The target was the lichenan-specific phosphotransferase enzyme IIB component from Bacillota.

Target sequence: MGKRRIMLACVAGMSTSLLVSKMQKAAQEKNMDIEIFAVPAPEAMEEIKKELVDAVLLGPQVRFMEPDFKQQLEPQGIVVGVIPMLDYGMMNGSKVLEFAVNLLEK

Starting nanobody (VHH) sequence: QVQLVETGGGLVQPGGSLKLSCAASGSISSFRAMGWYRQAPGKQRELVATMNRKGETYSEDSVKGRFTISRDNAKNTVYLQMNSLKPEDTAVYYCNARIRYGSRYQYWGQGTQVTVSS

The predicted pose of the binder on its target:
């Protein structure tokens, strides 16, 4: 019963919601059993305590948070990465999903 | 399939110590991380301590300085040394393993009860 859970930690807004929706659509089209959701980056660490996640994707605007997130989360077996700026800017859900899957498979 | 078996729970007085063991089927070097969670009655499951493949550890603030996670790769076992136990540490302790990819991404043990009481 282990569904992959991917959290996006970004600046909250319509752009993040749209990206999540496009990632969910890409996952459905590829028949992947993955749950995707977003939280505001300042709330991410507290939300991780409440919910089990497998990956945290940081938005490019909060790239500066990556070292701290890796230091705290990678010992827990949670992979951390920063969404490529081009894929974020283009709202390329398929590419961002592929990025997350590649992190999980390393 | 991975199986995780916890041992070492029991009843202990406040201030006492226990050492939990979690034996895994198969090589734990292939796991992304292993660790311990606990759940008290009526509460959500919470993280206690974890260790990744590199040996880096994380411990929840409420147990730092009192609990130590360690492992023995040859025995495929992860340990939780619990010192200075308090009544609020009473819970079922679950072993958890995160794996890279497959039909399942996490495995849980059945849990072992730790009760800290007079």
């Amino acid at each position: 019963m282990g569904k992959r859970r991917i959290m996006l930690a970004c600046v909250a807004g319509m752009s993040t919601s749209l990206l999540v929706s496009k990632m969910q659509k890409a996952a459905q089209e590829k028949n992947m059993d993955i749950e995707i959701f977003a939280v505001p980056a300042p709330e991410a660490m507290e939300e991780i305590k409440k919910e089990l996640v497998d990956a945290v994707l940081l938005g490019p605007q909060v790239r500066f948070m990556e070292p701290d997130f890796k230091q705290q989360l990678e010992p827990q077996g949670i992979v951390v990465g920063v969404i490529p700026m081009l894929d974020y800017g283009m709202m390329n859900g398929s590419k961002v999903l592929e990025f997350a899957v590649n992190l999980l498979e390393k | 399939q991975v199986q995780l078996v916890e041992t070492g729970g029991g009843l202990v007085q406040p201030g006492g110590s226990l050492k939990l063991s979690c034996a895994a089927s198969g090589s734990i070097s292939s796991f992304r991380a292993m660790g311990w969670y606990r759940q008290a009655p009526g509460k959500q499951r919470e993280l206690v301590a974890t260790m990744n493949r590199k040996g880096e550890t994380y411990s929840e603030d409420s147990v730092k300085g009192r609990f130590t996670i360690s492992r023995d790769n040859a025995k495929n076992t992860v340990y939780l040394q619990m010192n200075s136990l308090k009544p609020e540490d009473t819970a079922v302790y679950y072993c958890n393993a995160r794996i890279r990819y497959g039909s399942r991404y996490q495995y849980w043990g059945q849990g072992t009860q730790v009760t800290v009481s007079s």

All structures and binding outcomes described here were predicted by computation, and none was measured in a laboratory.

## Round 1: R104I

R104, in the binder's CDR3, only grazed target M1. Carrying R104I, the binder was predicted to bind much like the starting design, which was retained. The isoleucine made no lasting contact, suggesting that this position contributed little in the starting pose.

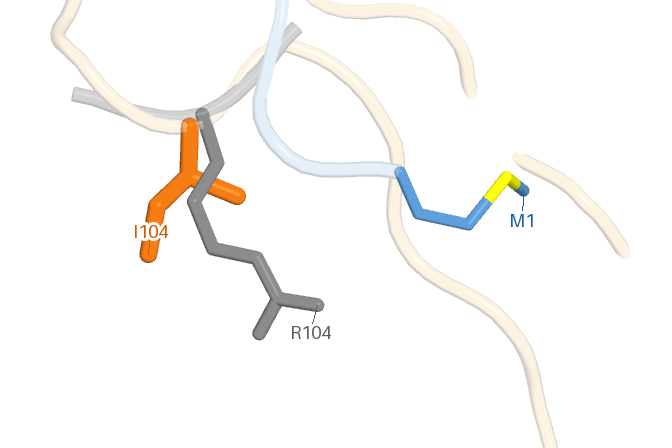
R104I near target M1, with the old side chain in gray, the new one in orange and the target in blue. Throughout, dashed lines are the polar contacts of just the one model drawn; the discussion ignores those that don't recur across predictions.

## Round 2: R32L

The binder's R32, in CDR1, lay against target G77 and V79 and hydrogen-bonded to the backbone of target L104. With R32L, predicted binding came out weaker than for the starting design. Leucine merely brushed G77, and the pose shifted, separating binder Y37 from target L52. A shorter, nonpolar side chain could not make arginine's hydrogen bond, which probably helped steady this arrangement.

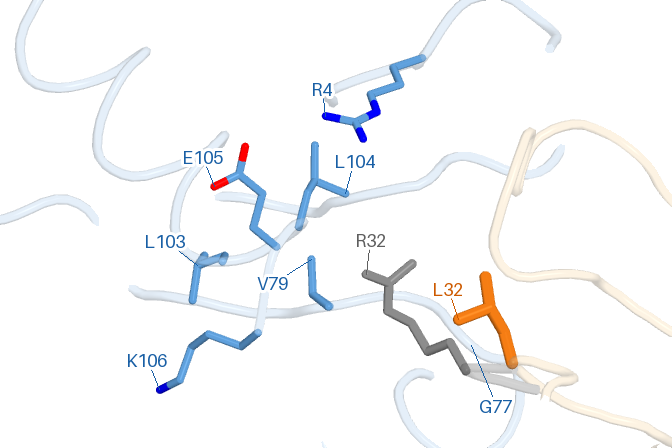
R32L with nearby target residues, including G77, V79 and L104.

## Round 3: T50I+N52K

In the binder's CDR2, T50 hydrogen-bonded to the backbone of target P75 and rested on Q76, while N52 bonded to the backbone of target E74 and touched E74 and P75. Next to the starting design, the T50I+N52K variant was predicted to bind far worse. It could not be placed reliably on the target. Compact polar side chains suit exposed backbone, and bulkier replacements may have broken those bonds, though neither substitution could be blamed individually.

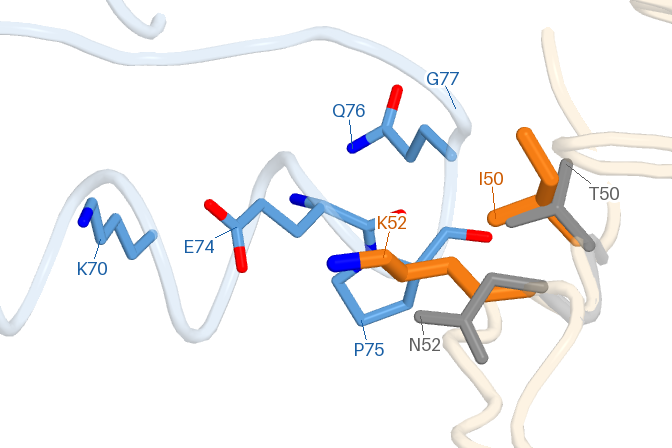
T50I+N52K laid onto the earlier pose, beside target E74, P75 and Q76.

## Round 4: A33Q+I99Y

Binder A33, in CDR1, lightly touched target P75, Q76 and G77, whereas I99, in CDR3, had no consistent partner. Against the target, the A33Q+I99Y form performed far worse in the predictions than the starting design. No dependable pose emerged to explain why. Both side chains grew, so crowding at the interface or distortion of CDR3 was plausible.

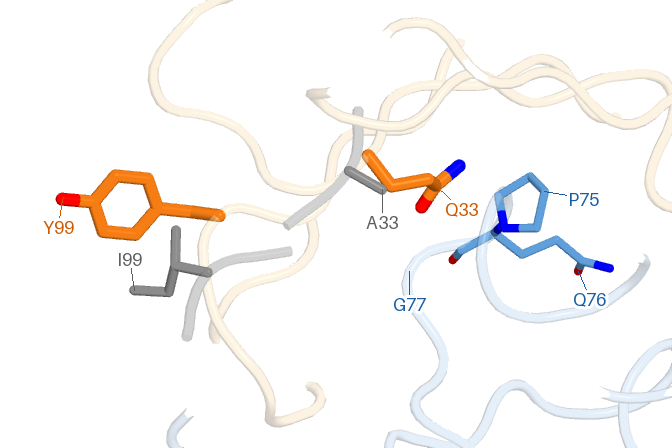
A33Q+I99Y with target P75, Q76 and G77.

## Round 5: T50V+R104N

Binder T50 offered its hydroxyl to the backbone of target P75, and binder R104 skimmed target M1. The T50V+R104N variant's modelled grip on the target was looser than before. Valine kept threonine's packing against target Q76 but lost the hydrogen bond. The asparagine settled against M1, and binder R32 left target V79 and L104 for a salt bridge with D54. Because valine nearly matches threonine in shape, the missing hydroxyl was a likely cause, although the paired substitution left this unproven.

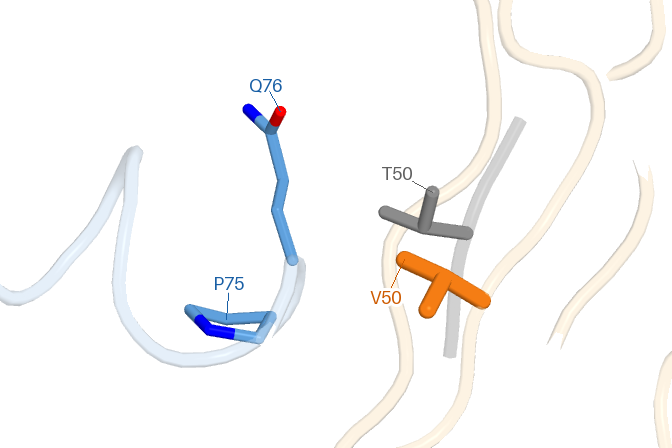
T50V beside target P75 and Q76.

## Round 6: N52R+Y105W

Binder N52 held the backbone of target E74, and Y105, in CDR3, leaned on target R4. Carrying N52R+Y105W, the binder was predicted to bind far worse than the starting design. Its position on the target was uncertain. As in round 3, a long cationic residue may have fitted poorly in asparagine's place, but the bulky tryptophan could also have contributed.

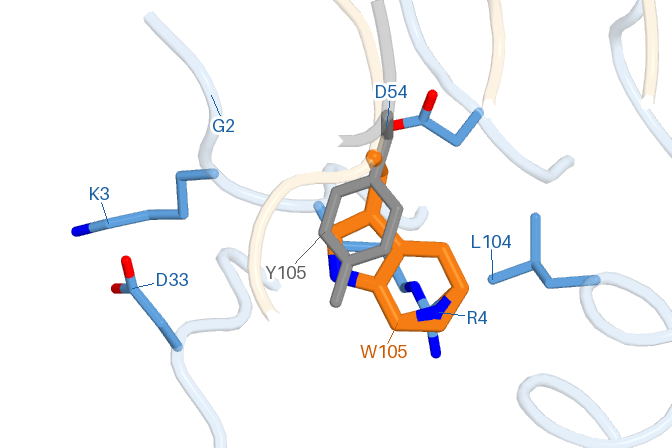
Y105W with surrounding target residues, including K3, R4 and D54.

## Round 7: R32Y

Binder R32 reached across target G77 and V79 to the backbone of L104. With R32Y, computed binding came out far weaker than for the starting design, still the best design so far. No trustworthy pose was found. The loss exceeded that with leucine, suggesting that a rigid ring was hard to accommodate where flexible arginine had fitted.

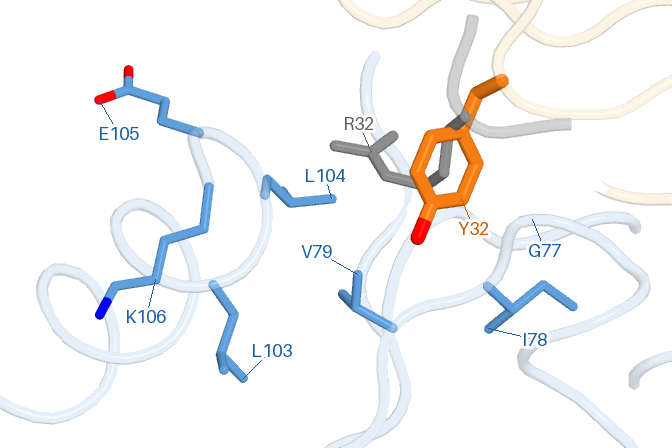
R32Y near target G77, V79 and L104.

## Round 8: Y105E

The ring of binder Y105 lay against R4, on a strand of the target. Next to the starting design, the Y105E variant was predicted to bind far better, and it became the best design so far.

The glutamate touched target M1 and hydrogen-bonded to its backbone, and the binder shifted. Binder N52 gained a backbone-to-backbone bond with target P75, A33 closed onto target Q76, and R32 moved its hydrogen bond from target L104 to G77. An acid plausibly suited the target's amino terminus, where K3 and R4 carry positive charge, but the benefit may have come largely from the wider rearrangement.

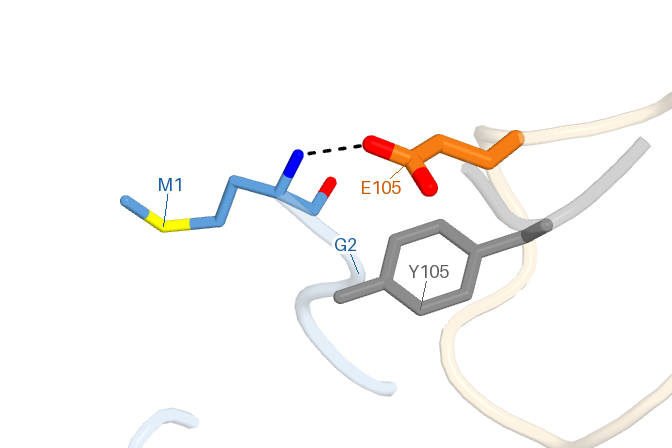
Y105E beside target M1 and G2, with the old binder laid onto the new pose.

## Round 9: Y101R+S103G

In the new pose, Y101 of the binder's CDR3 nestled against target R4, D54 and L104. Binder S103 touched target L52 and V53 and bonded through its own backbone to D54. Against the target, the Y101R+S103G form was predicted to perform far worse than the best design so far. The arginine found no stable partner, the glycine only grazed R4, and a shift in pose cost binder N52 its bond to target P75. Lost aromatic packing and a more flexible loop could both have been responsible.

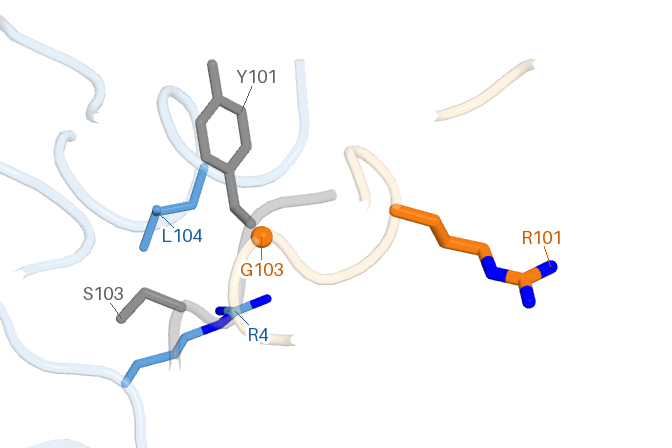
Y101R+S103G near target R4 and L104, with the old binder laid onto the new pose.

## Round 10: Y58H+Y101R

Binder Y58, in CDR2, rested on target Q72 and P75, while binder Y101 covered target R4, D54 and L104. The Y58H+Y101R variant's predicted grip was looser than that of the best design so far. Histidine preserved both of Y58's contacts. The arginine touched target L104 and E105 and bonded to the L104 backbone, but its positive charge lay close to target R4. Repulsion and loss of the ring at 101 were therefore the likelier explanation, though Y58H could not be excluded.

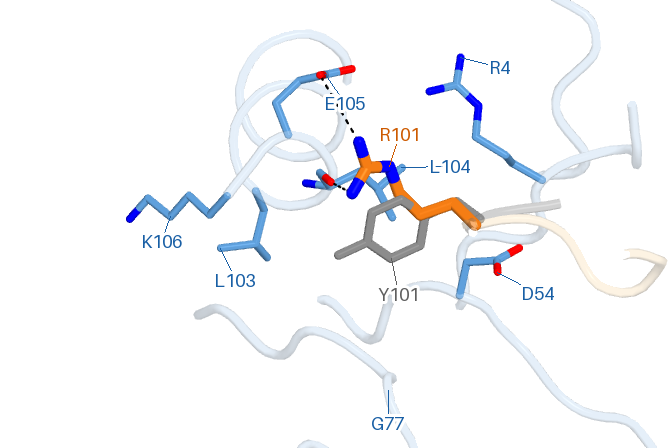
Y101R among target R4, D54, L104 and E105.

## Round 11: R32N

Binder R32 now formed a salt bridge with target D54, besides touching G77 and bonding to its backbone. Carrying R32N, the binder was expected to bind about as well as the best design so far, and the substitution was not kept. Asparagine scarcely reached G77, but binder S103 gained a backbone-to-backbone bond with target K3. Either the salt bridge was worth little in this pose or the adjustment in CDR3 compensated for it.

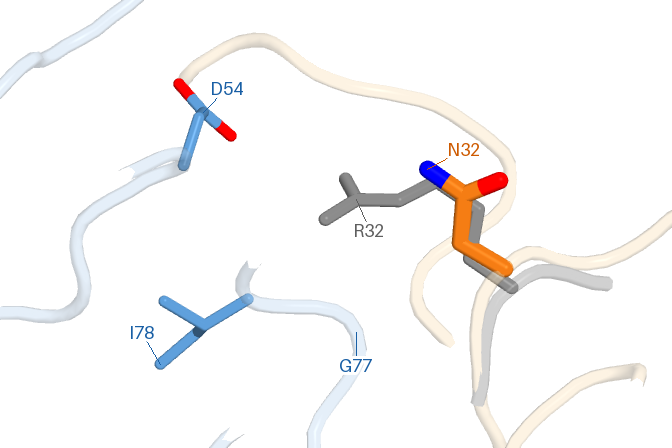
R32N beside target D54, G77 and I78.

## Round 12: R104I

Binder R104 by now made salt bridges with target E35 and E51, despite lying near the like-charged target R5. With R104I, modelled binding came out weaker than for the best design so far. Isoleucine only brushed target K3, and binder E105 lost its packing against target M1. The same substitution had been neutral in round 1, probably because the arginine then had no salt bridges to lose.

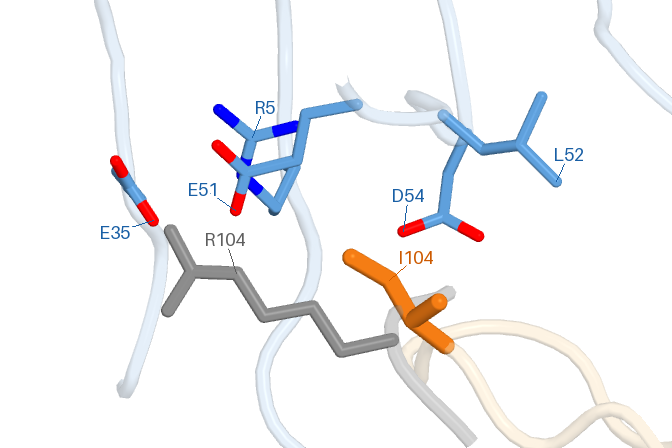
R104I with target R5, E35 and E51.

## Round 13: R32L+Y101F

Binder R32 engaged target D54 and G77, and binder Y101 sat against target R4, D54 and L104. Next to the best design so far, the R32L+Y101F variant was predicted to bind better, and both substitutions were carried forward alongside Y105E.

Phenylalanine kept tyrosine's partners and added target V79, while leucine had only glancing contact with G77. Binder R98 gained a hydrogen bond to the G77 backbone, and binder S103 exchanged its bond to D54 for bonds to the backbone of target K3. Removing the hydroxyl may have let the ring fit the nonpolar V79 and L104 more closely. Neither substitution was tried alone in this pose, however, so the credit could not be assigned.

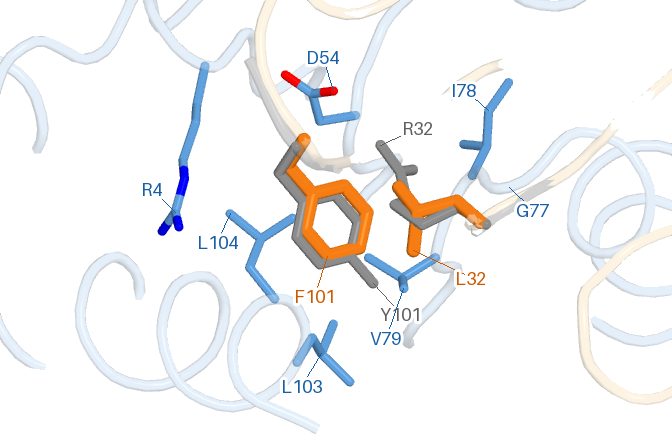
R32L+Y101F with target R4, D54, G77, V79 and L104.

## Round 14: N52R+T57I

Binder N52 hydrogen-bonded to the backbones of target E74 and P75, whereas T57, also in CDR2, hardly met P75. Against the target, the N52R+T57I form performed far worse in the predictions than the best design so far. It yielded no reliable pose. Every variant with lysine or arginine at 52 had ended this way, which pointed to a need for a compact polar residue, although each carried a second substitution.

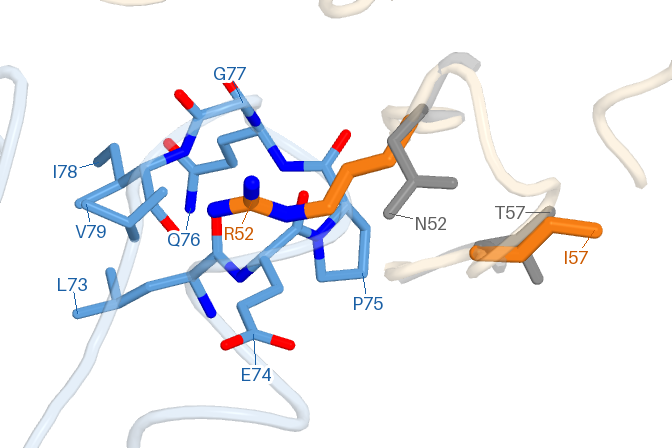
N52R+T57I laid onto the earlier pose, near target E74, P75 and Q76.

## Round 15: R98T+S103Y

R98, in the binder's CDR3, lay on target L52, formed a salt bridge with D54 and bonded to the backbones of Q76 and G77. Binder S103 held the backbone of target K3. The R98T+S103Y variant's computed grip was far looser than that of the best design so far. Threonine only skimmed Q76 and G77, tyrosine rested on target R4 without the K3 bonds, and the pose shifted, taking binder F101 off R4. Threonine probably lacked the reach and charge to replace arginine, and the tyrosine may have displaced F101.

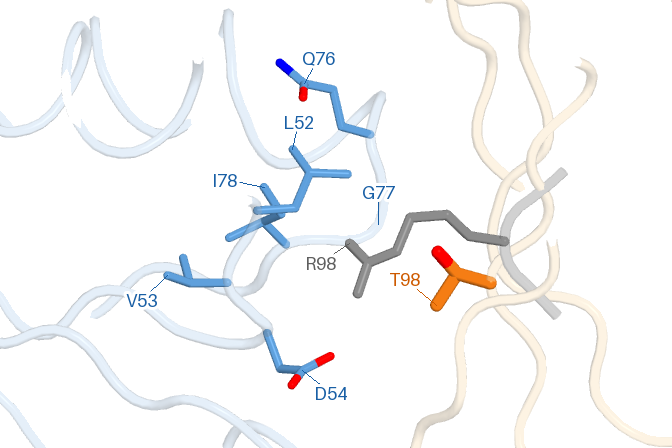
R98T among target L52, D54, Q76 and G77.

## Round 16: T50M+G102S

Binder T50 still bonded to the backbone of target P75 and touched Q76, while G102, in CDR3, bonded through its backbone to target D54. Carrying T50M+G102S, the binder was predicted to bind far worse than the best design so far. Methionine retained only the Q76 contact. Serine kept the D54 bond and added one to the backbone of target G2, but binder S103 and R98 lost their bonds to target K3 and G77, respectively. The missing hydroxyl at 50, a disturbed CDR3, or both could account for the loss.

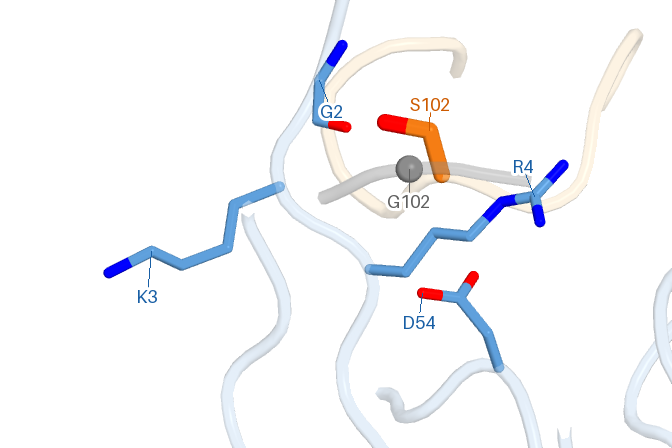
G102S beside target G2, K3, R4 and D54.

## The resulting design

The best design overall carried R32L+Y101F+Y105E and was predicted to bind far better than the starting nanobody, with a confidently modelled interface.

Final sequence: QVQLVETGGGLVQPGGSLKLSCAASGSISSFLAMGWYRQAPGKQRELVATMNRKGETYSEDSVKGRFTISRDNAKNTVYLQMNSLKPEDTAVYYCNARIRFGSREQYWGQGTQVTVSS

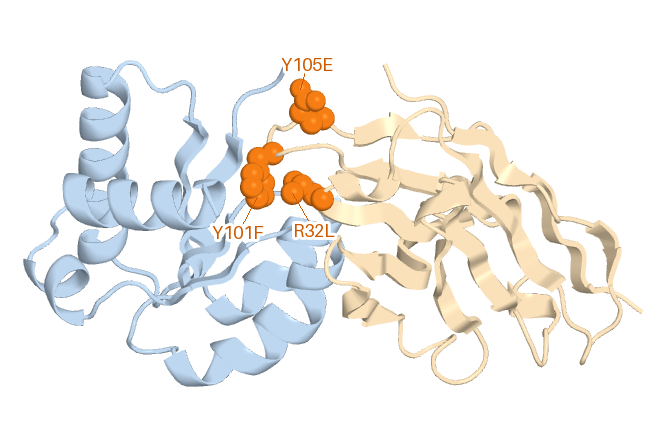
The final complex, with the target in pale blue, the binder in pale orange and the side chains of R32L+Y101F+Y105E as orange spheres.

## What the predictions favored

The predictions favored a binder that hydrogen-bonded to the target's exposed backbone. Along target E74 to Q76, that meant the compact polar T50 and N52 of CDR2, supported by packing from binder A33, L47 and Y58. In CDR3, it meant a long, positive R98 spanning target D54, Q76 and G77, and small residues at 102 and 103 bonding to target D54 and K3. An uncharged ring at binder position 101 suited the patch formed by target R4, D54, V79 and L104.

Glutamate at binder position 105 gave the largest predicted gain, yet was not among the final contacts, so it may have acted by favoring a different pose. In that pose, binder position 104 fared better as arginine than as isoleucine, while position 32 no longer needed arginine.

The predictions disfavored tyrosine at binder position 32 in the starting pose. On the less certain evidence of paired substitutions, they also argued against nonpolar residues at binder position 50, long cations at 52, arginine at 101, a short side chain at 98, and added bulk at 33, 102 or 103.